# A nanobody against 5-carboxymethyl-2-hydroxymuconate isomerase

Our target is a bacterial 5-carboxymethyl-2-hydroxymuconate isomerase: MPNVTIYIPMEQMPCDQRLAELSSDCTKLCTRVLAAELDNVHVIFVDVRHGRGHPVFAEVQYRLETFRTPEVMNRFMEALEDAIARCTGLTARIRCFGYGASNIHARS

Our starting nanobody is: QLQLVESGGGLVQAGGSMRLSCAASRNIKRYDVGWHRQAPGKQRELVAKILYGVRGYADSVKGRFTISRDNTKNTVYLQMNSLKVEDTAVYYCAAEELSTDPTYWGQGTQVTVSS

Co-folded model of the target and the binder:
């Protein structure tokens, strides 16, 4: 963690160059705003069929830390929204789900 | 191109306060902005940074320096309190746009702390 999953409608998926920029921006936001170790950052893009609501959905799973306050998470979500809009031209719904370290079981 | 202009430096007595300003030529909302300093004979070091309101500081200045940003004025500030002779340096504003990785630098402003 953090794990960043961005669901993008398949017919509005940006080109590889734009996705690389978004991946880089997401990674830097994780390391610089969330203070994550680079080796723990995971970013994926998923082609989807849009049903209802905002065209893009971004889901972030993160480890709870004392320095990851509600205010820091608000700033992270603002930054992620801006990065998605810049790279896709689309409005994103963003949800961040925090987990205590004792509730995270990880392999590899 | 992004242009950065520092101001507010000068001479101050130890224990005093000073505020530096970094005025940007355009909107810097999405920029990682920091203050760096370089004392004579030393390497440039990061002093403080701000990205989307999240702040970071070098250990040597924690509790004495505060970085802030006013996006309506495209300006980043460094409030320096309880100044020490060791804080004497040229202070540089630097900004990095995350998507492109170029770093833009200002010309620097001298801060001299006298005992």
């Amino acid at each position: 963690m953090p794990n960043v999953t961005i669901y993008i409608p398949m017919e509005q998926m940006p080109c590889d160059q734009r996705l690389a920029e978004l991946s880089s921006d997401c990674t830097k936001l994780c390391t610089r705003v969330l203070a994550a170790e680079l080796d723990n950052v995971h970013v994926i893009f998923v082609d989807v069929r849009h049903g209802r609501g905002h065209p893009v959905f971004a889901e972030v799973q993160y480890r709870l830390e004392t320095f990851r306050t509600p205010e820091v998470m608000n700033r992270f979500m603002e930054a992620l929204e801006d990065a998605i809009a810049r790279c896709t031209g689309l409005t994103a719904r963003i949800r961040c789900f925090g987990y205590g370290a004792s509730n995270i079981h990880a392999r590899s | 191109q992004l242009q950065l202009v520092e101001s507010g430096g000068g001479l101050v007595q130890a224990g005093g306060s000073m505020r530096l300003s970094c005025a940007a030529s355009r909107n810097i909302k999405r920029y990682d902005v920091g203050w760096h300093r370089q004392a004579p004979g030393k390497q440039r070091e990061l002093v403080a940074k701000i990205l989307y309101g999240v702040r970071g500081y070098a250990d040597s200045v924690k509790g004495r320096f505060t970085i802030s940003r006013d996006n309506t004025k495209n300006t980043v500030y460094l409030q320096m309190n309880s100044l020490k002779v060791e804080d004497t340096a040229v202070y540089y504003c630097a900004a990095e746009e995350l998507s492109t990785d170029p770093t833009y630098w200002g010309q620097g402003t001298q801060v001299t702390v006298s005992s």

The site is helical and rich in charge. On one stretch of the target, K28 and R32 lie beside the hydrophobic L29 and V33 and the acidic D25. A second stretch supplies R75, E78, A79, D82 and R86. All three of the nanobody's binding loops, the CDRs, meet this surface.

Every structure and binding effect here is computed, with nothing measured at the bench. Numbering is sequential along each chain and follows no antibody scheme. Each mutation is made in the nanobody and judged against the working design, the best one so far, beginning with the starting sequence.

## CDR1 and the edge of CDR3

We begin with D32E in CDR1, where the aspartate forms a salt bridge with the target's R32. This design is predicted to bind more weakly, and we keep D32. Glutamate retains the bridge and even packs against the arginine, so the contacts alone don't explain the loss.

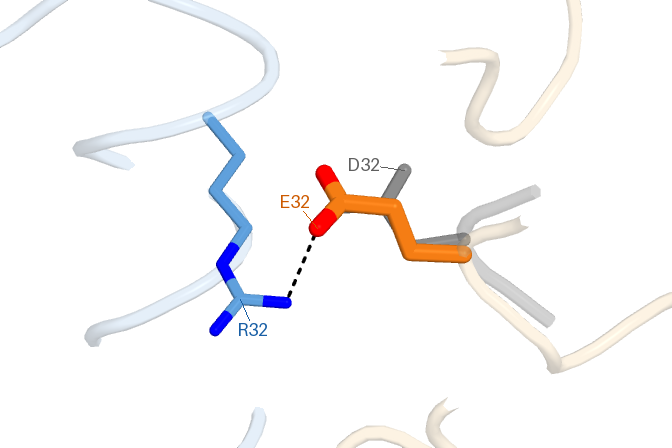
D32E beside target R32, with the old side chain in gray, the new one in orange and the target in blue. Dashes in these pictures mark polar contacts in a single prediction; the text goes by what most predictions agree on, which may be fewer bonds.

Next comes D101E, at a CDR3 aspartate with no lasting contact with the target. The mutation is expected to reduce affinity sharply. The nanobody can no longer be placed reliably on the site. No direct contact accounts for that, though the aspartate may support the loop's shape.

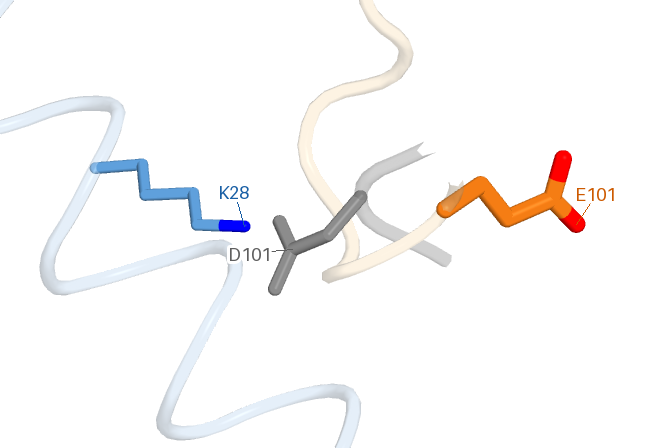
D101E, overlaid on the working design's pose, with target K28.

In the same loop, S99Y replaces a serine that has a backbone hydrogen bond with the target's D25. The prediction is much weaker binding. No dependable bound arrangement emerges, perhaps because an aromatic ring needs more room than this position offers.

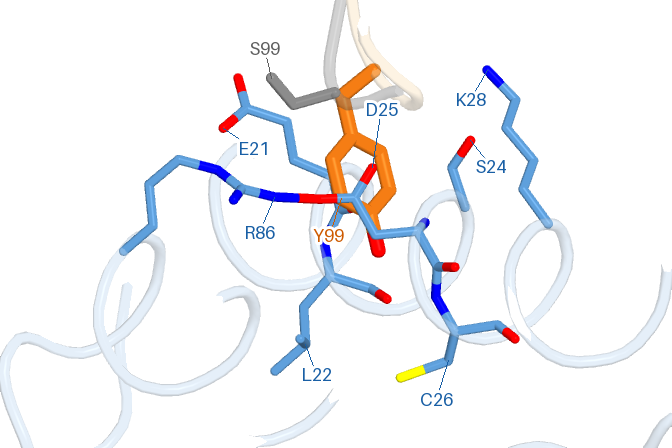
S99Y, overlaid on the working design's pose, near target E21, S24, D25, K28 and R86.

## The CDR2 contacts

Now consider Y52E. The tyrosine lies against the target's E78, A79 and D82 and hydrogen-bonds to D82. This change is expected to hurt badly. The binding geometry becomes uncertain, plausibly because we have removed a broad packing surface and put a negative charge beside acidic residues.

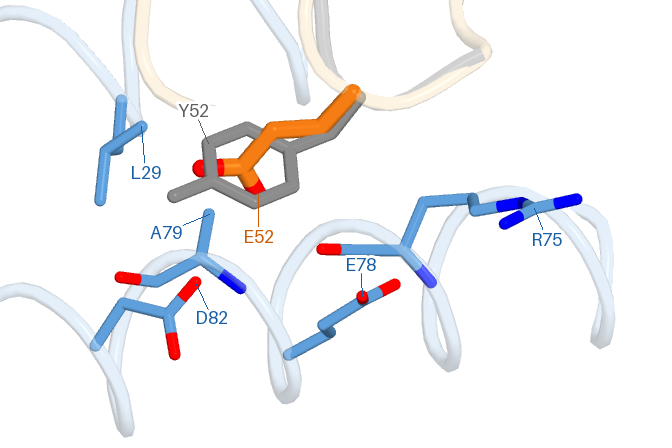
Y52E, overlaid on the working design's pose, near target E78, A79 and D82.

V54M changes a valine that rests on the target's R75. The design is predicted to bind far more weakly, and its placement is unclear. Both side chains are hydrophobic, so the trouble may lie in methionine's length and flexibility.

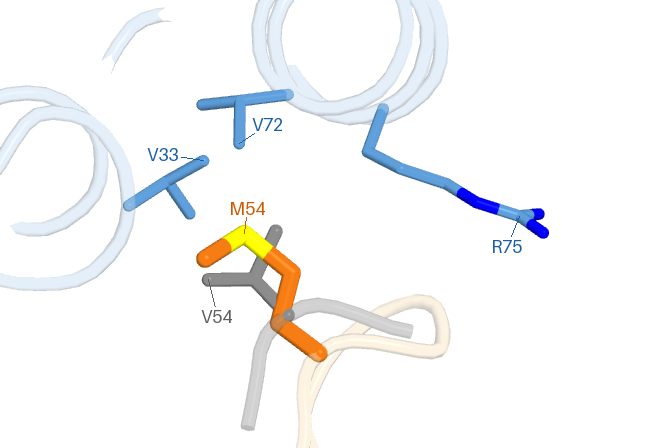
V54M with target V33, V72 and R75.

With L51I, we alter a leucine that packs against the target's R32 and V33. Predicted affinity falls steeply, and no convincing complex forms. Isoleucine is the same size but branches closer to the backbone, which suggests that shape matters here.

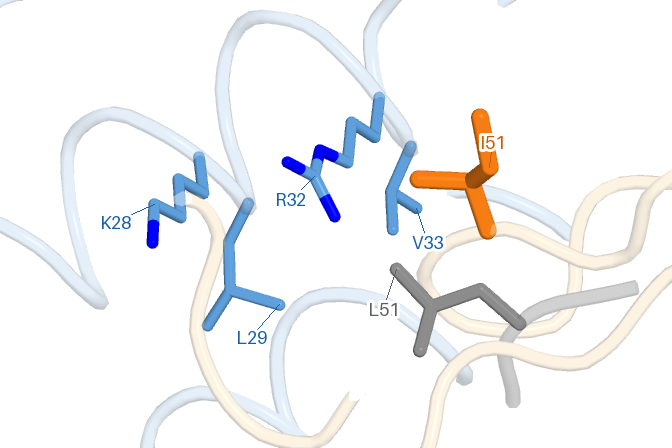
L51I, overlaid on the working design's pose, near target R32 and V33.

## Around the target's D25, K28 and R32

Still working from the starting sequence, we turn to L98M. This CDR3 leucine sits against the target's K28, L29 and R32, with a backbone hydrogen bond to K28. The mutation is expected to reduce affinity greatly. The model finds no well-defined fit, and an unbranched chain may fill this space less well.

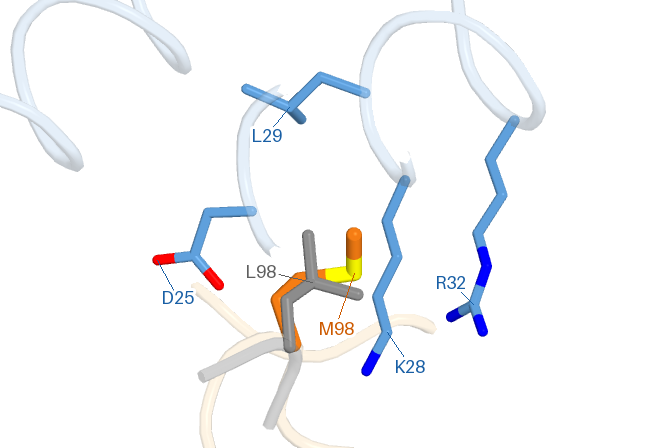
L98M with target D25, K28, L29 and R32.

E96W replaces the CDR3 glutamate that forms salt bridges with the target's K28 and R32. Binding is predicted to be much weaker, with the nanobody's position left in doubt. The likely reason is that tryptophan adds bulk while removing the charge that pairs with those basic residues.

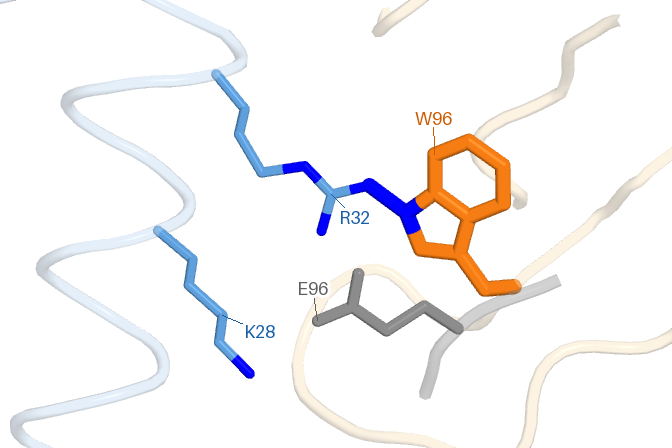
E96W with target K28 and R32.

L51Y returns us to the leucine lying on the target's R32 and V33. The expected effect is a large loss of affinity. There is no trustworthy pose to inspect, but taken with isoleucine, tyrosine suggests a space that suits leucine's particular outline.

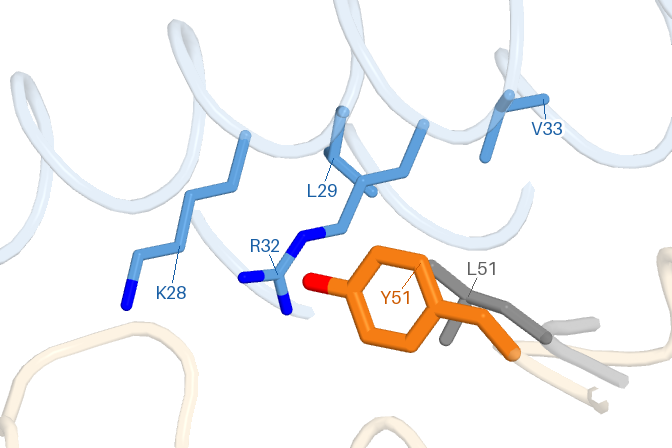
L51Y with target K28, L29, R32 and V33.

What about E96D, which shortens the side chain bridging to the target's K28 and R32 but keeps its charge? It is predicted to bind far more weakly, without a settled orientation. Charge alone seems insufficient, and the carboxylate probably needs glutamate's reach.

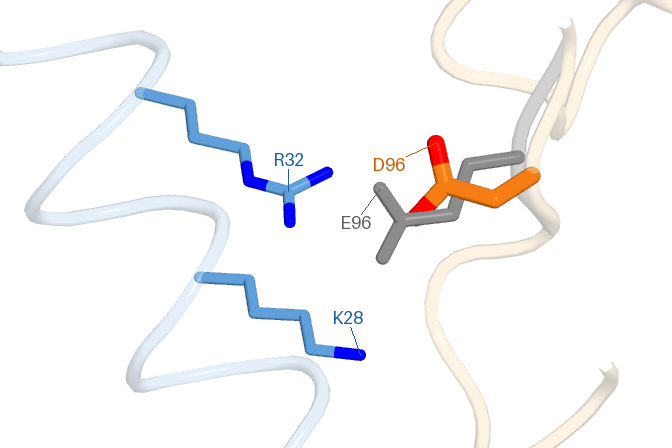
E96D with target K28 and R32.

S99F revisits the serine with the backbone hydrogen bond to the target's D25. It is expected to hurt severely, and the complex is poorly defined. Phenylalanine and tyrosine fare alike, which points to the ring they share.

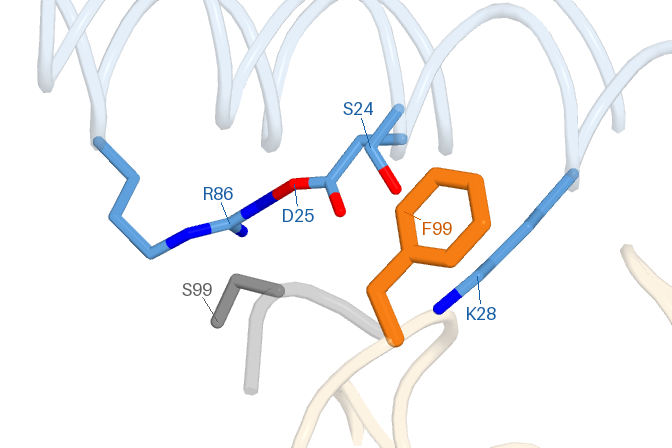
S99F, overlaid on the working design's pose, near target S24, D25, K28 and R86.

L98T puts a small polar residue in place of the leucine covering the target's K28, L29 and R32. The design is predicted to bind more weakly, so the starting sequence stays. Threonine touches the target's D25 and R86 instead, and other contacts shift. Nanobody D32 gains a salt bridge to target K28, and nanobody K49 meets target R32. Meanwhile, nanobody L51 leaves target V33, and nanobody E96 loses its bridge to target R32. Leucine at 98 may therefore help hold the interface in register.

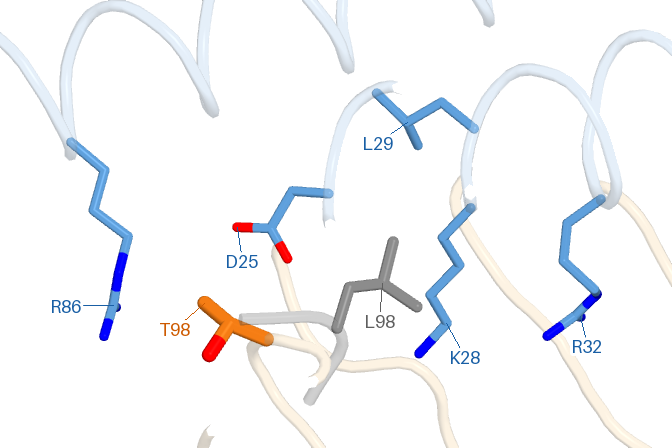
L98T with target D25, K28, L29, R32 and R86.

## In and around the nanobody's acidic patch

P102D changes a CDR3 proline that makes no consistent contact with the target. This mutation is expected to enhance affinity, and it joins the working design. The aspartate has no regular partner on the target either, so the cause is uncertain. It might alter the loop's conformation or add longer-range attraction to the site's basic residues.

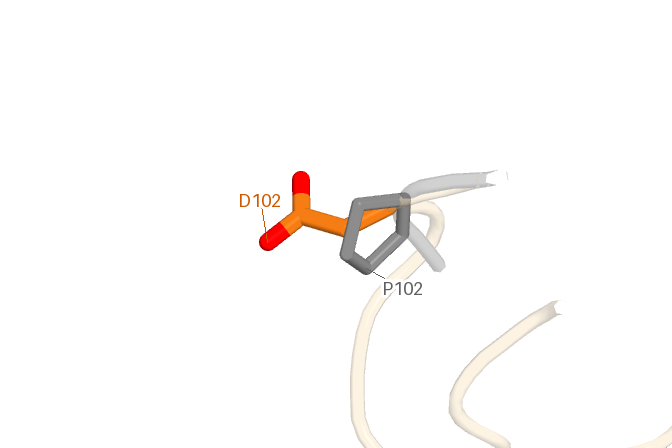
P102D, with no target residue close enough to be drawn.

On that background, D32Y replaces the aspartate paired with the target's R32. Much weaker binding is predicted. Tyrosine packs against the arginine, but the salt bridge is gone. Elsewhere, nanobody V54 regains contact with target R75, and nanobody S99 loses a hydrogen bond that it makes to target R86 in the working design. Since glutamate costs less, albeit on an earlier background, charge seems to matter most at position 32, and length next.

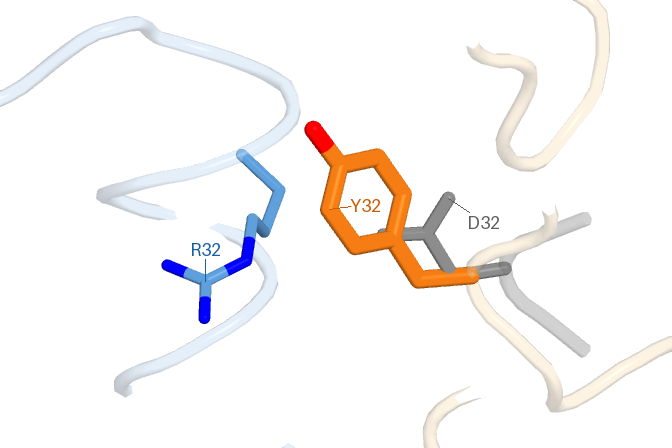
D32Y with target R32.

E96Q swaps the glutamate bridging to the target's K28 and R32 for a neutral residue of similar length. The change is expected to reduce affinity. Glutamine hydrogen-bonds to R32 but forms neither salt bridge, which probably explains the loss. The nanobody's Y52 and V54 gain packing on the target's L29 and R75, respectively, while nanobody K29 loses its bridge to target E78.

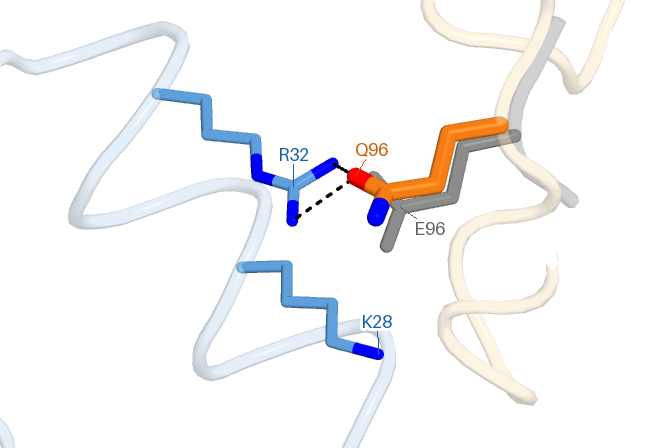
E96Q with target K28 and R32.

Next door, E97A trims a glutamate that only grazes the target's K28. This design is predicted to bind more tightly, and we carry E97A forward with P102D. Alanine makes a backbone hydrogen bond with K28. Nanobody L98 gives up its own such bond and shifts from target L29 to D25. Nanobody V54 meets target R75 again, and nanobody S99 loses its bond to target R86. Shedding a little-used side chain may let the loop settle more comfortably.

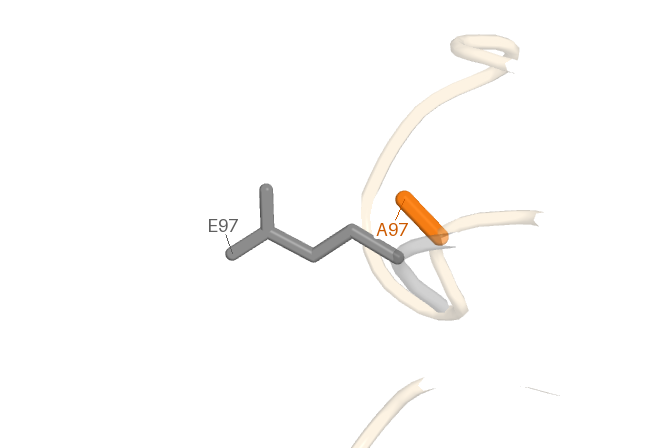
E97A, with no target residue drawn.

## CDR2 and the target's R32

G56R adds a long, basic side chain at a CDR2 glycine that has no stable contact with the target. It is expected to help, and the working design now includes it. The arginine packs against the target's R32 and hydrogen-bonds to its backbone. These contacts apparently outweigh any repulsion between the positive charges.

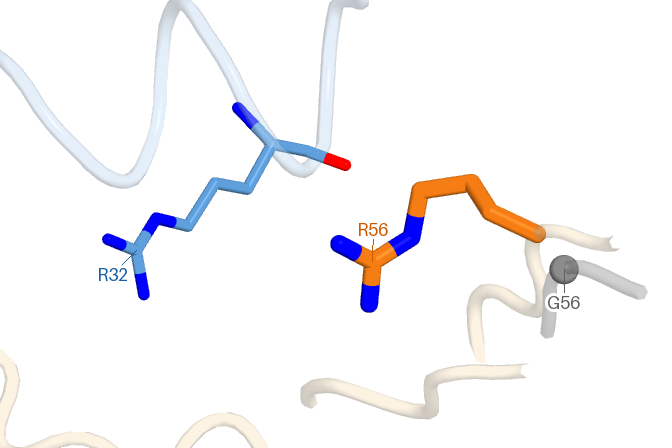
G56R with target R32.

Y52H puts a smaller ring in place of the tyrosine that covers the target's E78, A79 and D82 and bonds to D82. Predicted binding is far weaker, and no reliable docking remains. Like glutamate, histidine probably cannot supply both tyrosine's packing surface and the reach of its hydroxyl.

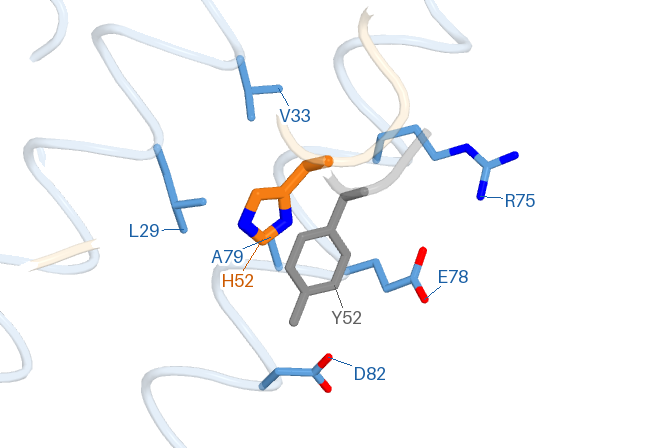
Y52H, overlaid on the working design's pose, near target E78, A79 and D82.

E96H replaces a glutamate that, in the working design, packs against the target's R32 and forms a salt bridge with it. The mutation is expected to reduce affinity sharply, so E96 stays. Histidine scarcely reaches the arginine. Nanobody L98 and S99 gain backbone hydrogen bonds with target K28 and D25, respectively, but these seem a poor substitute for the lost charge pair.

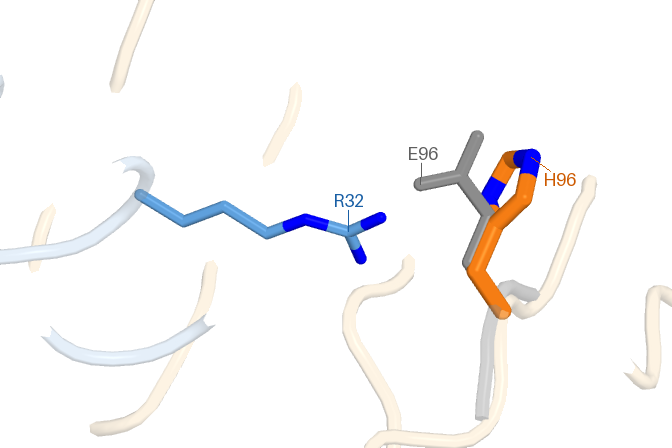
E96H with target R32.

## The whole interface

The best design is G56R/E97A/P102D, which has a confidently modelled interface and is predicted to bind much more tightly than the start. Its sequence is: QLQLVESGGGLVQAGGSMRLSCAASRNIKRYDVGWHRQAPGKQRELVAKILYGVRRYADSVKGRFTISRDNTKNTVYLQMNSLKVEDTAVYYCAAEALSTDDTYWGQGTQVTVSS

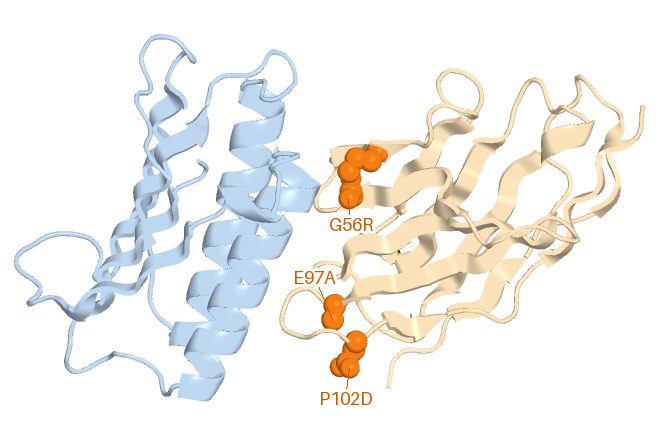
The whole final complex, with the target in pale blue, the nanobody in pale orange and the G56R/E97A/P102D side chains as orange spheres.

So what does this target want? The predictions favor a binder that surrounds the target's R32. The nanobody's D32 and E96 supply negative charges, each at its preferred length, while its L51 provides packing and its R56 reaches the target's backbone.

On the second stretch, they favor tyrosine at nanobody position 52, against target E78, A79 and D82, and a compact valine at 54, against target R75. Nanobody K29 also bridges to target E78 and D82, though no mutation tests it. In CDR3, the preference is for alanine at 97, leucine at 98 against target K28, serine at 99, and aspartates at 101 and 102, although these last two make no steady contact.

The predictions argue against neutralizing the acids that face the target's R32, placing an aromatic ring at nanobody position 99, or assuming that a conservative swap is safe. On this surface, even a moved branch or a single methylene can carry a large predicted cost.